A nanobody on an oxidoreductase NAD(P)-binding domain, one variant at a time

The target was an oxidoreductase FAD/NAD(P)-binding domain-containing protein from Pentapetalae, and its sequence, possibly one domain of the whole protein, read: MKKHIGMIAGGTGITPMLQIIEAILKNPDDSTQVSLIYANVSPDDILLKQKLDVLAASHPNLKIFYTVDNPSKNWMGGTGYISKDMVVKGLPGPSDDSLILVCGPPGMMKHISGDKAKDRSQGELTGLLKELGFTEEMVYKF
The binder was a nanobody of 114 residues, numbered straight along the chain rather than by an antibody scheme, and it began as: QVQLVESGGGLVQVGGSLRLSCVVSGSDGWLDPQGWYRQAPGKRREMVADIFADVIKQYAGSVKGRFTISRDNAKKTSYLQMNNVKPEDTGVYYCRLLRGRDYWGQGTQVTVSS

The predicted pose of the binder on its target:
């Protein structure tokens, strides 16, 4: 089974995700699947949205789902905090061939996966990903 | 079958430099998080540095600015460059790879002497 990278980003947490996306996509022979959920307060807060949309439109192995707390009138993405339903629909499930990357504000980290430990190690897996059956070895926090 | 072999440990004087290597076999490892951990006698194993996809690098606060993690994908090898070493850097250094589970090397001893 080919590797599938799931990503959960909030706010400026997109920065490491874009670096990884670009590293994967610059090798046209790499068929690694990448799925991103990117959460922000409002549509105007979505950093790098135009670039991300161009990358997704150009690369069938990249899928992106945006969710915002305060949608605008014309918003067509998700609304609200990242939910179990969003993760089940938008990211790979628990498996040895999938890895979930998480980077965002402290509240999102606590909700999704738990924080990194004080010594900057990965720390215990808690939150939404644990409830969905992921193990500590399937999740990598930035 | 994934295996990790560390090398490069030894005795180094305070302020000196040492480079550790970790060769990965049984996997290309490029999209698997890799890292270096260390354990001093009587202490828990602690993170030193992590690298993912050759672009994201993270360091423990105690080593930031002194240690550098890197990878050579063609050689399937990660490196930990240790500069300006201190007595508290003494310990057994383990490389780690995460692919569905943790894989650990057997460790290489680093001893910092004054």
């Amino acid at each position: 089974m080919k590797k599938h990278i799931g990503m959960i980003a909030g706010g400026t947490g997109i920065t490491p995700m874009l670096q990884i996306i670009e590293a994967i996509l610059k090798n046209p022979d790499d068929s690694t699947q990448v799925s991103l959920i990117y959460a922000n307060v409002s549509p105007d807060d979505i950093l790098l949205k135009q670039k991300l949309d161009v990358l997704a439109a150009s690369h069938p192995n990249l899928k992106i789902f945006y969710t915002v707390d305060n949608p605008s009138k014309n918003w067509m993405g998700g609304t609200g905090y990242i939910s179990k339903d969003m993760v089940v629909k938008g990211l790979p499930g628990p498996s040895d061939d999938s890895l979930i990357l998480v980077c965002g504000p402290p509240g999102m980290m606590k909700h999704i996966s738990g924080d990194k430990a004080k010594d900057r190690s990965q720390g215990e897996l808690t939150g939404l990903l644990k409830e969905l059956g992921f193990t500590e070895e399937m999740v990598y926090k930035f | 079958q994934v295996q990790l072999v560390e090398s490069g440990g030894g005795l180094v004087q305070v302020g000196g430099s040492l480079r550790l290597s970790c060769v990965v076999s049984g996997s290309d490892g490029w999209l698997d998080p890799q890292g270096w951990y260390r354990q001093a006698p009587g202490k828990r194993r602690e993170m030193v540095a992590d690298i993912f996809a050759d672009v994201i690098k993270q360091y423990a606060g105690s080593v930031k600015g002194r240690f550098t993690i890197s990878r050579d994908n063609a050689k399937k090898t990660s490196y930990l460059q240790m500069n300006n070493v201190k007595p508290e850097d003494t310990g057994v250094y383990y490389c780690r790879l995460l692919r569905g589970r943790d894989y650990w090397g057997q460790g290489t001893q680093v001893t910092v002497s004054s």

The site brought together several parts of the target. Helical residues P16, Q19, I20, A23 and I24 formed a largely apolar patch. Strand residues I5, S98, L99 and Y140 lay nearby, with F142 in a loop. Around them sat charged groups: K3, K116 and R120 on the basic side, D30, D96, D97, D119 and E137 on the acidic side.

The starting nanobody met this surface with all three CDRs. CDR1 placed W30 against A23 and I24, CDR2 placed F52, V55 and I56 over the apolar patch, and CDR3 ran past K3, D96 and E137.

Every structure and every verdict below was computed; nobody measured binding at the bench. Each variant was compared with the template, meaning the best design so far, and replaced it only if it was predicted to bind better.

1. The first variant carried three CDR3 swaps: L98->R, R99->W and R101->Y. Predicted binding was strongly reduced, so the template stayed as it was. In the template, L98 rested on the target's E137, and R99 sat near K3, a pairing of like charges. In the variant, R98 touched Q122 and hydrogen-bonded to the backbone of E136 and V139, W99 spread over K2, I5, D97, S98 and L99, and Y101 met D96. That was a richer contact list, so the contacts did not explain the drop. One possible cost was the loss of leucine's apolar side chain at 98.

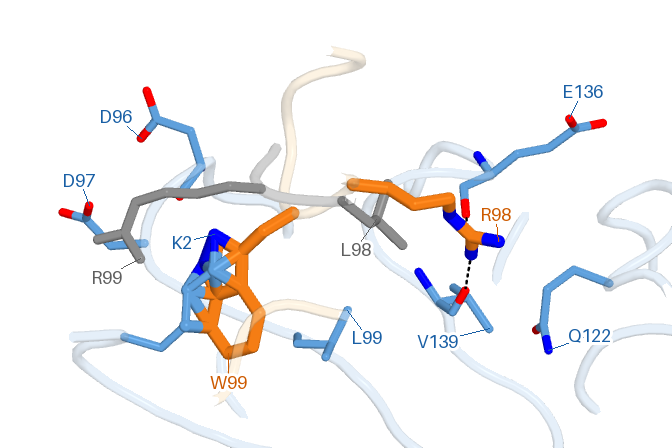
Close-up of R99->W and L98->R, with the old side chains gray, the new ones orange, and target residues including K2, D96, L99 and E136 blue. Dashes in these pictures mark polar contacts in a single prediction; some don't hold up in repeat predictions, and the text doesn't count them.

2. Next came Y59->I in CDR2 with R99->F and D102->E in CDR3. Predicted binding was reduced, and the template was kept. I59 held the same hydrogen bond from its backbone to the target's R120 that Y59 had made. F99 lay over K3, I5, D97, S98 and L99, so the arginine's like charge near K3 was gone. At 102, though, one acid had replaced another, and E102 now pressed against the acidic E137. That lingering repulsion may have hurt, but with three swaps together the blame could not be assigned.

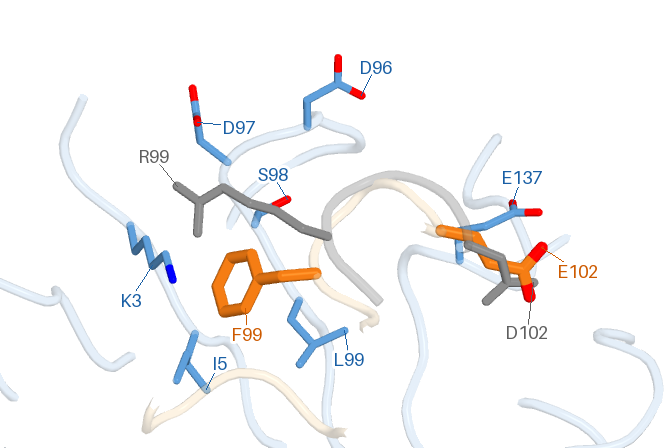
Close-up of R99->F and D102->E, with target residues including K3, D96, L99 and E137.

3. The third variant combined D32->F in CDR1 with R99->T and D102->A in CDR3. Predicted binding was improved, and all three swaps went into the template. D32 had formed a salt bridge with K3; F32 gave that up and lay against K3, I5 and L99 instead. T99 hydrogen-bonded to the backbone of D96 and also paired backbone to backbone with S98. A102 rested on E137 and hydrogen-bonded to it through its own backbone. The likely benefit was that two like-charge pairings, R99 with K3 and D102 with E137, had disappeared, although the trio was never split to test this.

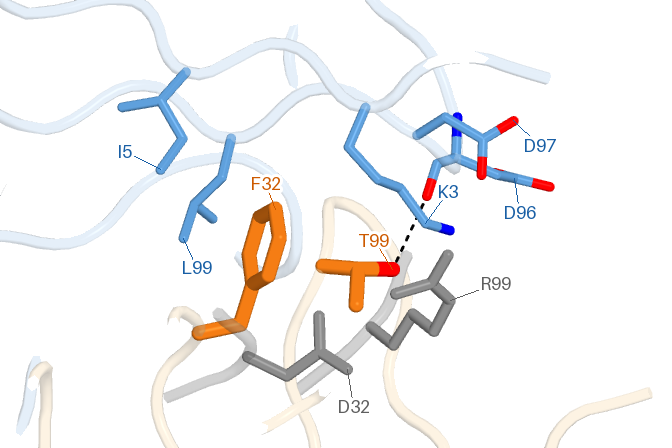
Close-up of R99->T and D32->F, with target residues K3, I5, D96, D97 and L99.

4. A single CDR2 swap followed, D50->W. Predicted binding was strongly reduced, and the template did not change. D50 had hydrogen-bonded to the target's Y140. For W50 the model gave no placement it could stand behind, so there were no new contacts to read. Exchanging a small acid for a large aromatic probably crowded the spot as well as removing the polar partner.

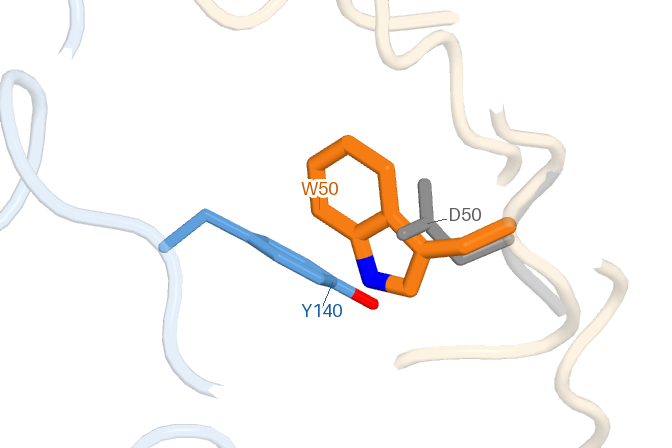
Close-up of D50->W beside the target's Y140.

5. Then D50->T was tried together with G100->L and R101->F. Predicted binding was strongly reduced, so none of the three was carried forward. Before the change, D50 held its hydrogen bond to Y140, R101 lay on D96, and G100 sat lightly among S95, D96, S98, L99, E137 and M138. Afterwards the complex could not be placed reliably. A leucine in such a closely surrounded glycine position may have been too big, but the variant could not separate that from the other two swaps.

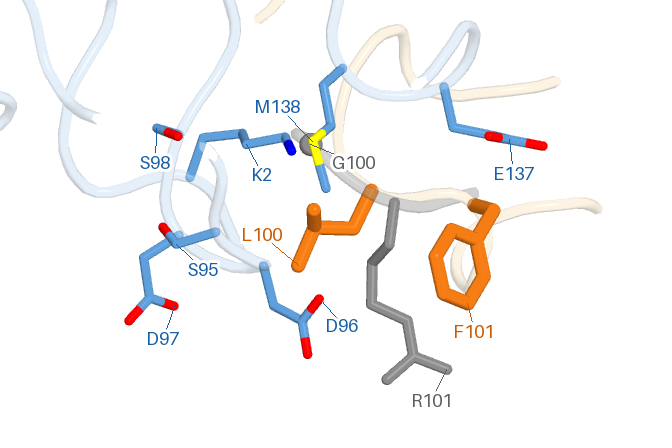
Close-up of G100->L and R101->F, with target residues including S95, D96, E137 and M138.

6. The next variant changed only F52, in the middle of CDR2: F52->W. Predicted binding was reduced, and phenylalanine stayed in the template. F52 touched I20, L101, Y140 and F142. W52 kept all four and added L99, so a contact count would have pointed the other way. The extra bulk may have fitted poorly in this apolar pocket, though the contacts themselves did not show it.

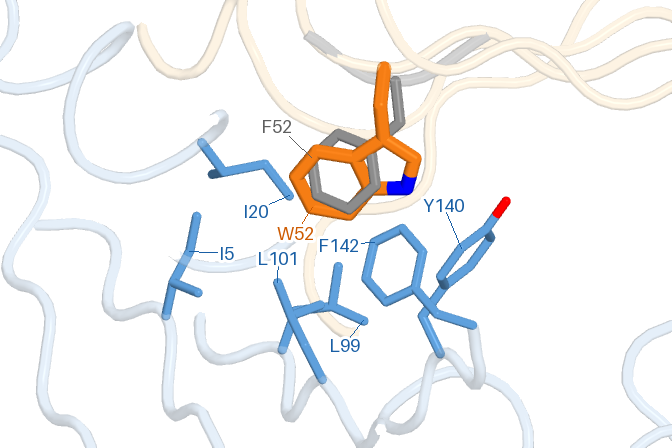
Close-up of F52->W, with target residues including I20, L99, Y140 and F142.

7. G100->V was then tested alone. Predicted binding was strongly reduced, and the glycine stayed. G100 had only light contact with its ring of neighbors, from S95 and D96 across to E137 and M138. With valine there, the model no longer settled on a trustworthy pose. Since nothing else had changed, this drop belonged to position 100, and the simplest reading was that there was little room for a side chain.

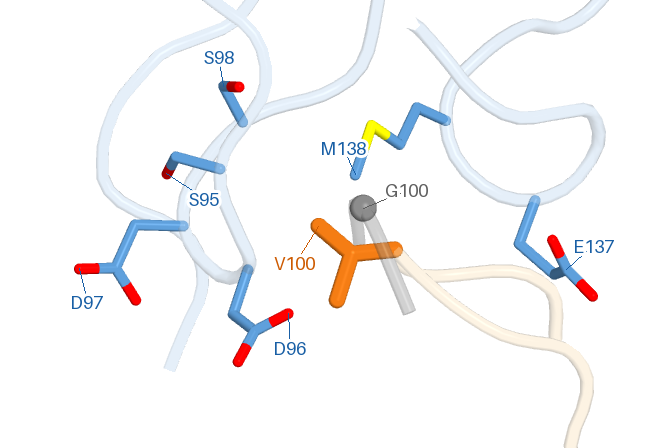
Close-up of G100->V, with target residues including S95, D96, E137 and M138.

8. Two CDR3 swaps came next, L98->F and G100->D. Predicted binding was strongly reduced, and the template stood. L98 had been lying against L99 and E137, with G100 close by. Neither new residue could be placed with confidence. Valine at 100 had already been enough to cause a loss of this size, so aspartate there was a plausible culprit, and F98 could not be judged.

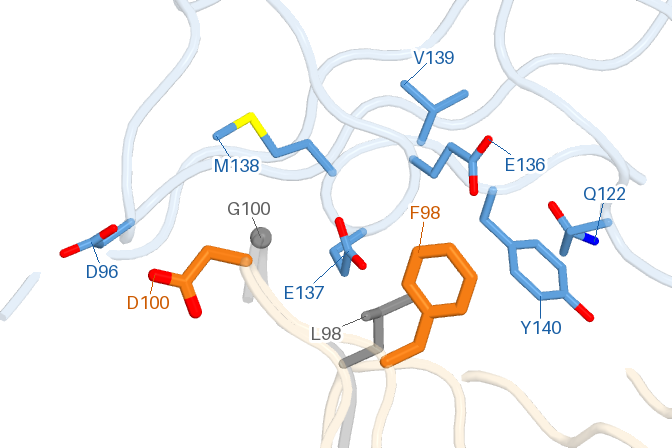
Close-up of L98->F and G100->D, with target residues including D96, E136, E137 and Y140.

9. This variant changed W30->V and L31->V in CDR1, plus T99->H in CDR3. Predicted binding was reduced, and all three were dropped. W30 had covered A23, but V30 held no lasting contact with the target. V31 still reached A23 and I24, while the old contacts of L31 with I5 and T32 went. H99 lay on K3 and lost both of threonine's hydrogen bonds, to D96 and to S98. Loss of the broad tryptophan surface was one likely cost, with the shares of the three swaps unknown.

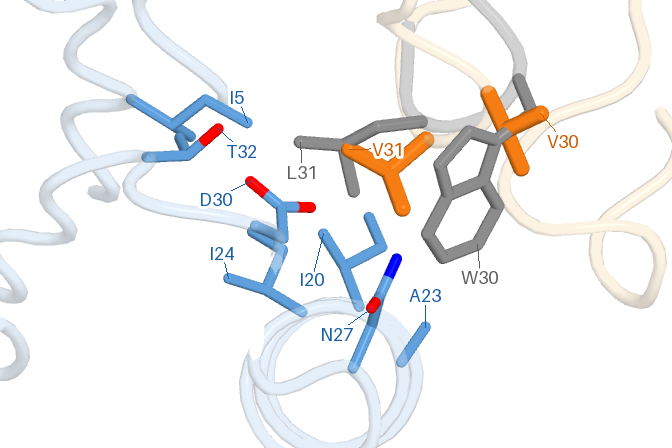
Close-up of L31->V and W30->V, with target residues including A23, I24, D30 and T32.

10. L98->R returned, this time by itself. Predicted binding was reduced, so leucine remained. L98 had rested on L99 and E137. R98 instead hydrogen-bonded to the backbone of E136, E137 and V139, and A102 lost its own backbone hydrogen bond to E137. New polar contacts apparently did not make up for the apolar contact given away. This single swap also showed that arginine at 98 was a poor exchange without any partners to blame.

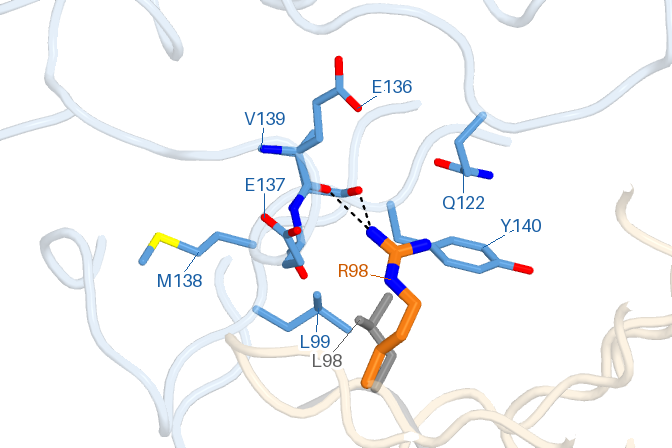
Close-up of L98->R, with target residues including L99, E136, E137 and V139.

11. Another triple followed: F32->W in CDR1, with G100->R and R101->Q in CDR3. Predicted binding was strongly reduced, and the template was left alone. F32 had been settled against K3, I5 and L99, and R101 against D96. No dependable pose came back for the variant. Arginine at 100 put a long side chain where valine had already failed, which may account for the result, so W32 and Q101 remained untested in any fair sense.

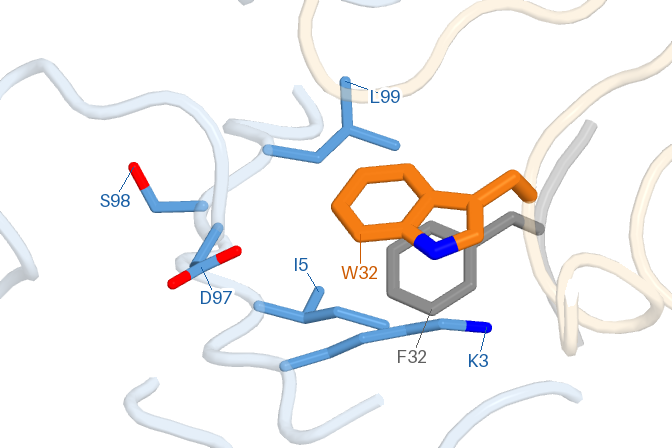
Close-up of F32->W, with target residues K3, I5, D97, S98 and L99.

12. One CDR3 swap was next, A102->F. Predicted binding was reduced, and alanine kept its place. F102 still lay on E137, but the hydrogen bond from residue 102's backbone to E137 was gone. G100 picked up a backbone pairing with E137, while T99 lost its pairing with S98. The larger side chain had probably disturbed how this stretch of the loop lined up with the target.

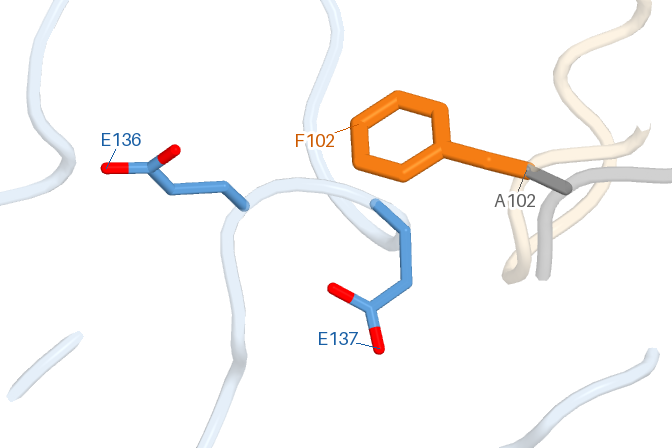
Close-up of A102->F, with target residues E136 and E137.

13. Q58->Y in CDR2 was then joined by L98->N and T99->E in CDR3. Predicted binding was strongly reduced, so the template was unchanged. Q58 had hydrogen-bonded to K116 and Y140, L98 had covered L99 and E137, and T99 had bonded to D96 and S98. None of the replacements could be placed reliably. Asparagine at 98 gave up the apolar side chain there, as arginine had, but the three effects could not be pulled apart.

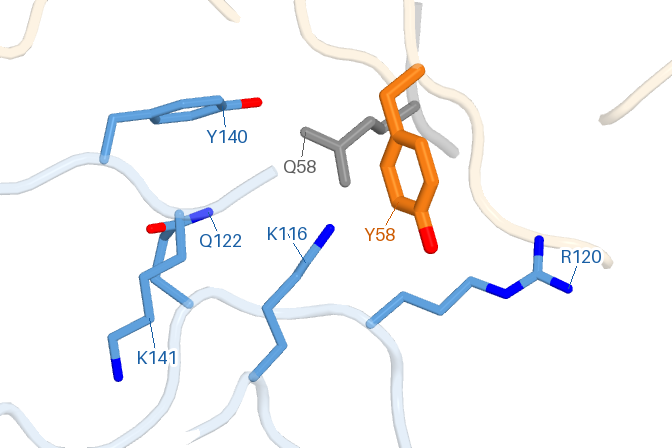
Close-up of Q58->Y, with target residues including K116, R120 and Y140.

14. The next pair was L98->S with G100->T. Predicted binding was strongly reduced, and both original residues stayed. L98 again stood to lose its contact with L99 and E137, and G100 its light fit among S95, D96 and their neighbors. Once more the model gave no firm pose. Threonine is close to valine in size, so crowding at 100 was a reasonable suspicion, with serine at 98 perhaps adding to it.

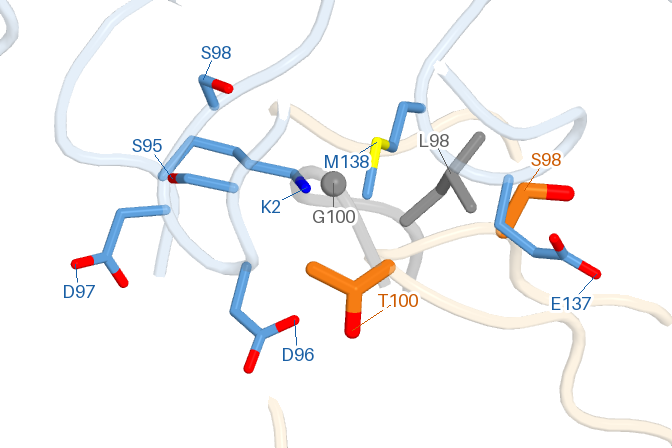
Close-up of G100->T and L98->S, with target residues including S95, D96, E137 and M138.

15. F52->I in CDR2 was paired with R101->K in CDR3. Predicted binding was improved, and both swaps entered the template. I52 kept I20, Y140 and F142 and let go of L101. K101 stayed on D96, as R101 had. Elsewhere, W30 gained a hydrogen bond to D30, and D50 now lay against Y140. A slimmer apolar side chain may simply have suited position 52 better, which agreed with the poor showing of tryptophan, but the pair had yet to be separated.

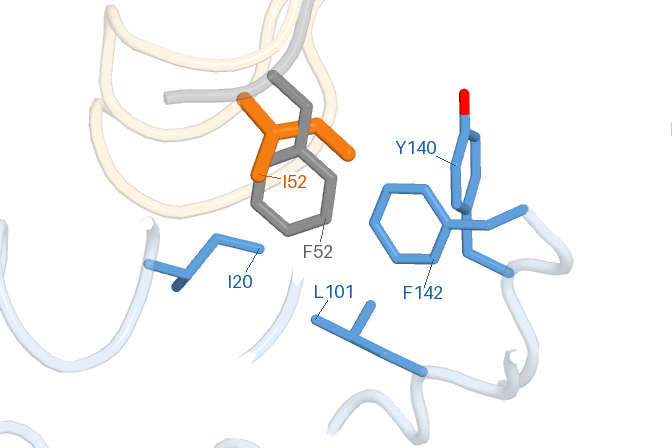
Close-up of F52->I, with target residues I20, L101, Y140 and F142.

16. A single CDR1 swap followed, L31->S. Predicted binding was improved, and serine joined the template. L31 had touched I24 and T32. S31 kept I24 and hydrogen-bonded to D30 and T32. Nearby, F32 reached T32, and V55 reached I20 and A23. A small polar residue probably matched the polar D30 and T32 better than leucine did.

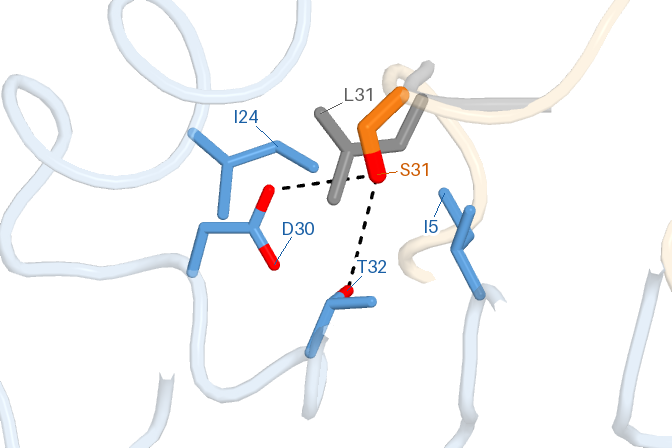
Close-up of L31->S, with target residues I5, I24, D30 and T32.

17. The last variant was K101->R. Predicted binding was essentially unchanged, and lysine was retained. Either residue lay against the target's D96, and both are positively charged, which probably explains the tie. It also cast light on the earlier pair: with I52 in place, lysine had no visible edge over arginine, so I52 was the likelier source of that gain.

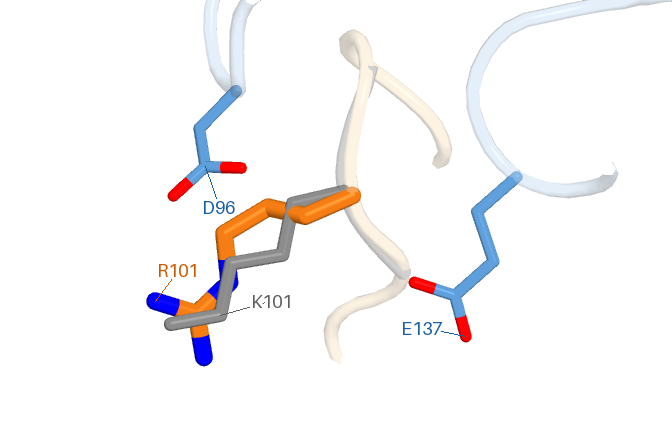
Close-up of K101->R, with target residues D96 and E137.

The overall best was therefore the design that took in L31->S, and its predicted binding was greatly improved over the start: QVQLVESGGGLVQVGGSLRLSCVVSGSDGWSFPQGWYRQAPGKRREMVADIIADVIKQYAGSVKGRFTISRDNAKKTSYLQMNNVKPEDTGVYYCRLLTGKAYWGQGTQVTVSS

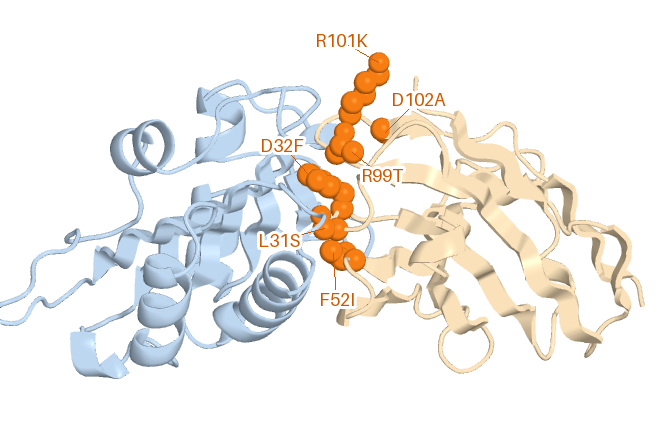
The whole final complex, with the target pale blue, the binder pale orange, and the side chains that differ from the start shown as orange spheres.

What did this target want from a binder, as far as the predictions go? In CDR1 they favored W30 over the helix near A23 and D30, a small polar residue at 31 to hydrogen-bond D30 and T32, and an aromatic F32 against K3, I5 and L99. The case for S31 was the cleanest, since it was tested alone; F32 arrived with two other swaps.

In CDR2 they favored a mid-sized apolar side chain at 52, with isoleucine ahead of phenylalanine and tryptophan behind both. V55 and I56 covered the same helical patch but were never varied. D50 was best left to bond with Y140.

CDR3 was the least forgiving. Position 100 favored glycine: valine alone failed badly, and every other side chain tried there sat in a variant that failed too. Position 98 favored leucine, with arginine clearly worse on its own. Threonine at 99 and alanine at 102 looked suitable, being small and uncharged, though they came in together; phenylalanine at 102 was worse by itself. At 101, a positive charge facing D96 served well, as lysine or arginine.

The things to avoid were bulk at 50, 52, 100 and 102, and probably a positive charge beside K3 or a negative one beside E137. A longer contact list was no guarantee either: W52 touched more of the target than F52 and was still predicted to bind less well.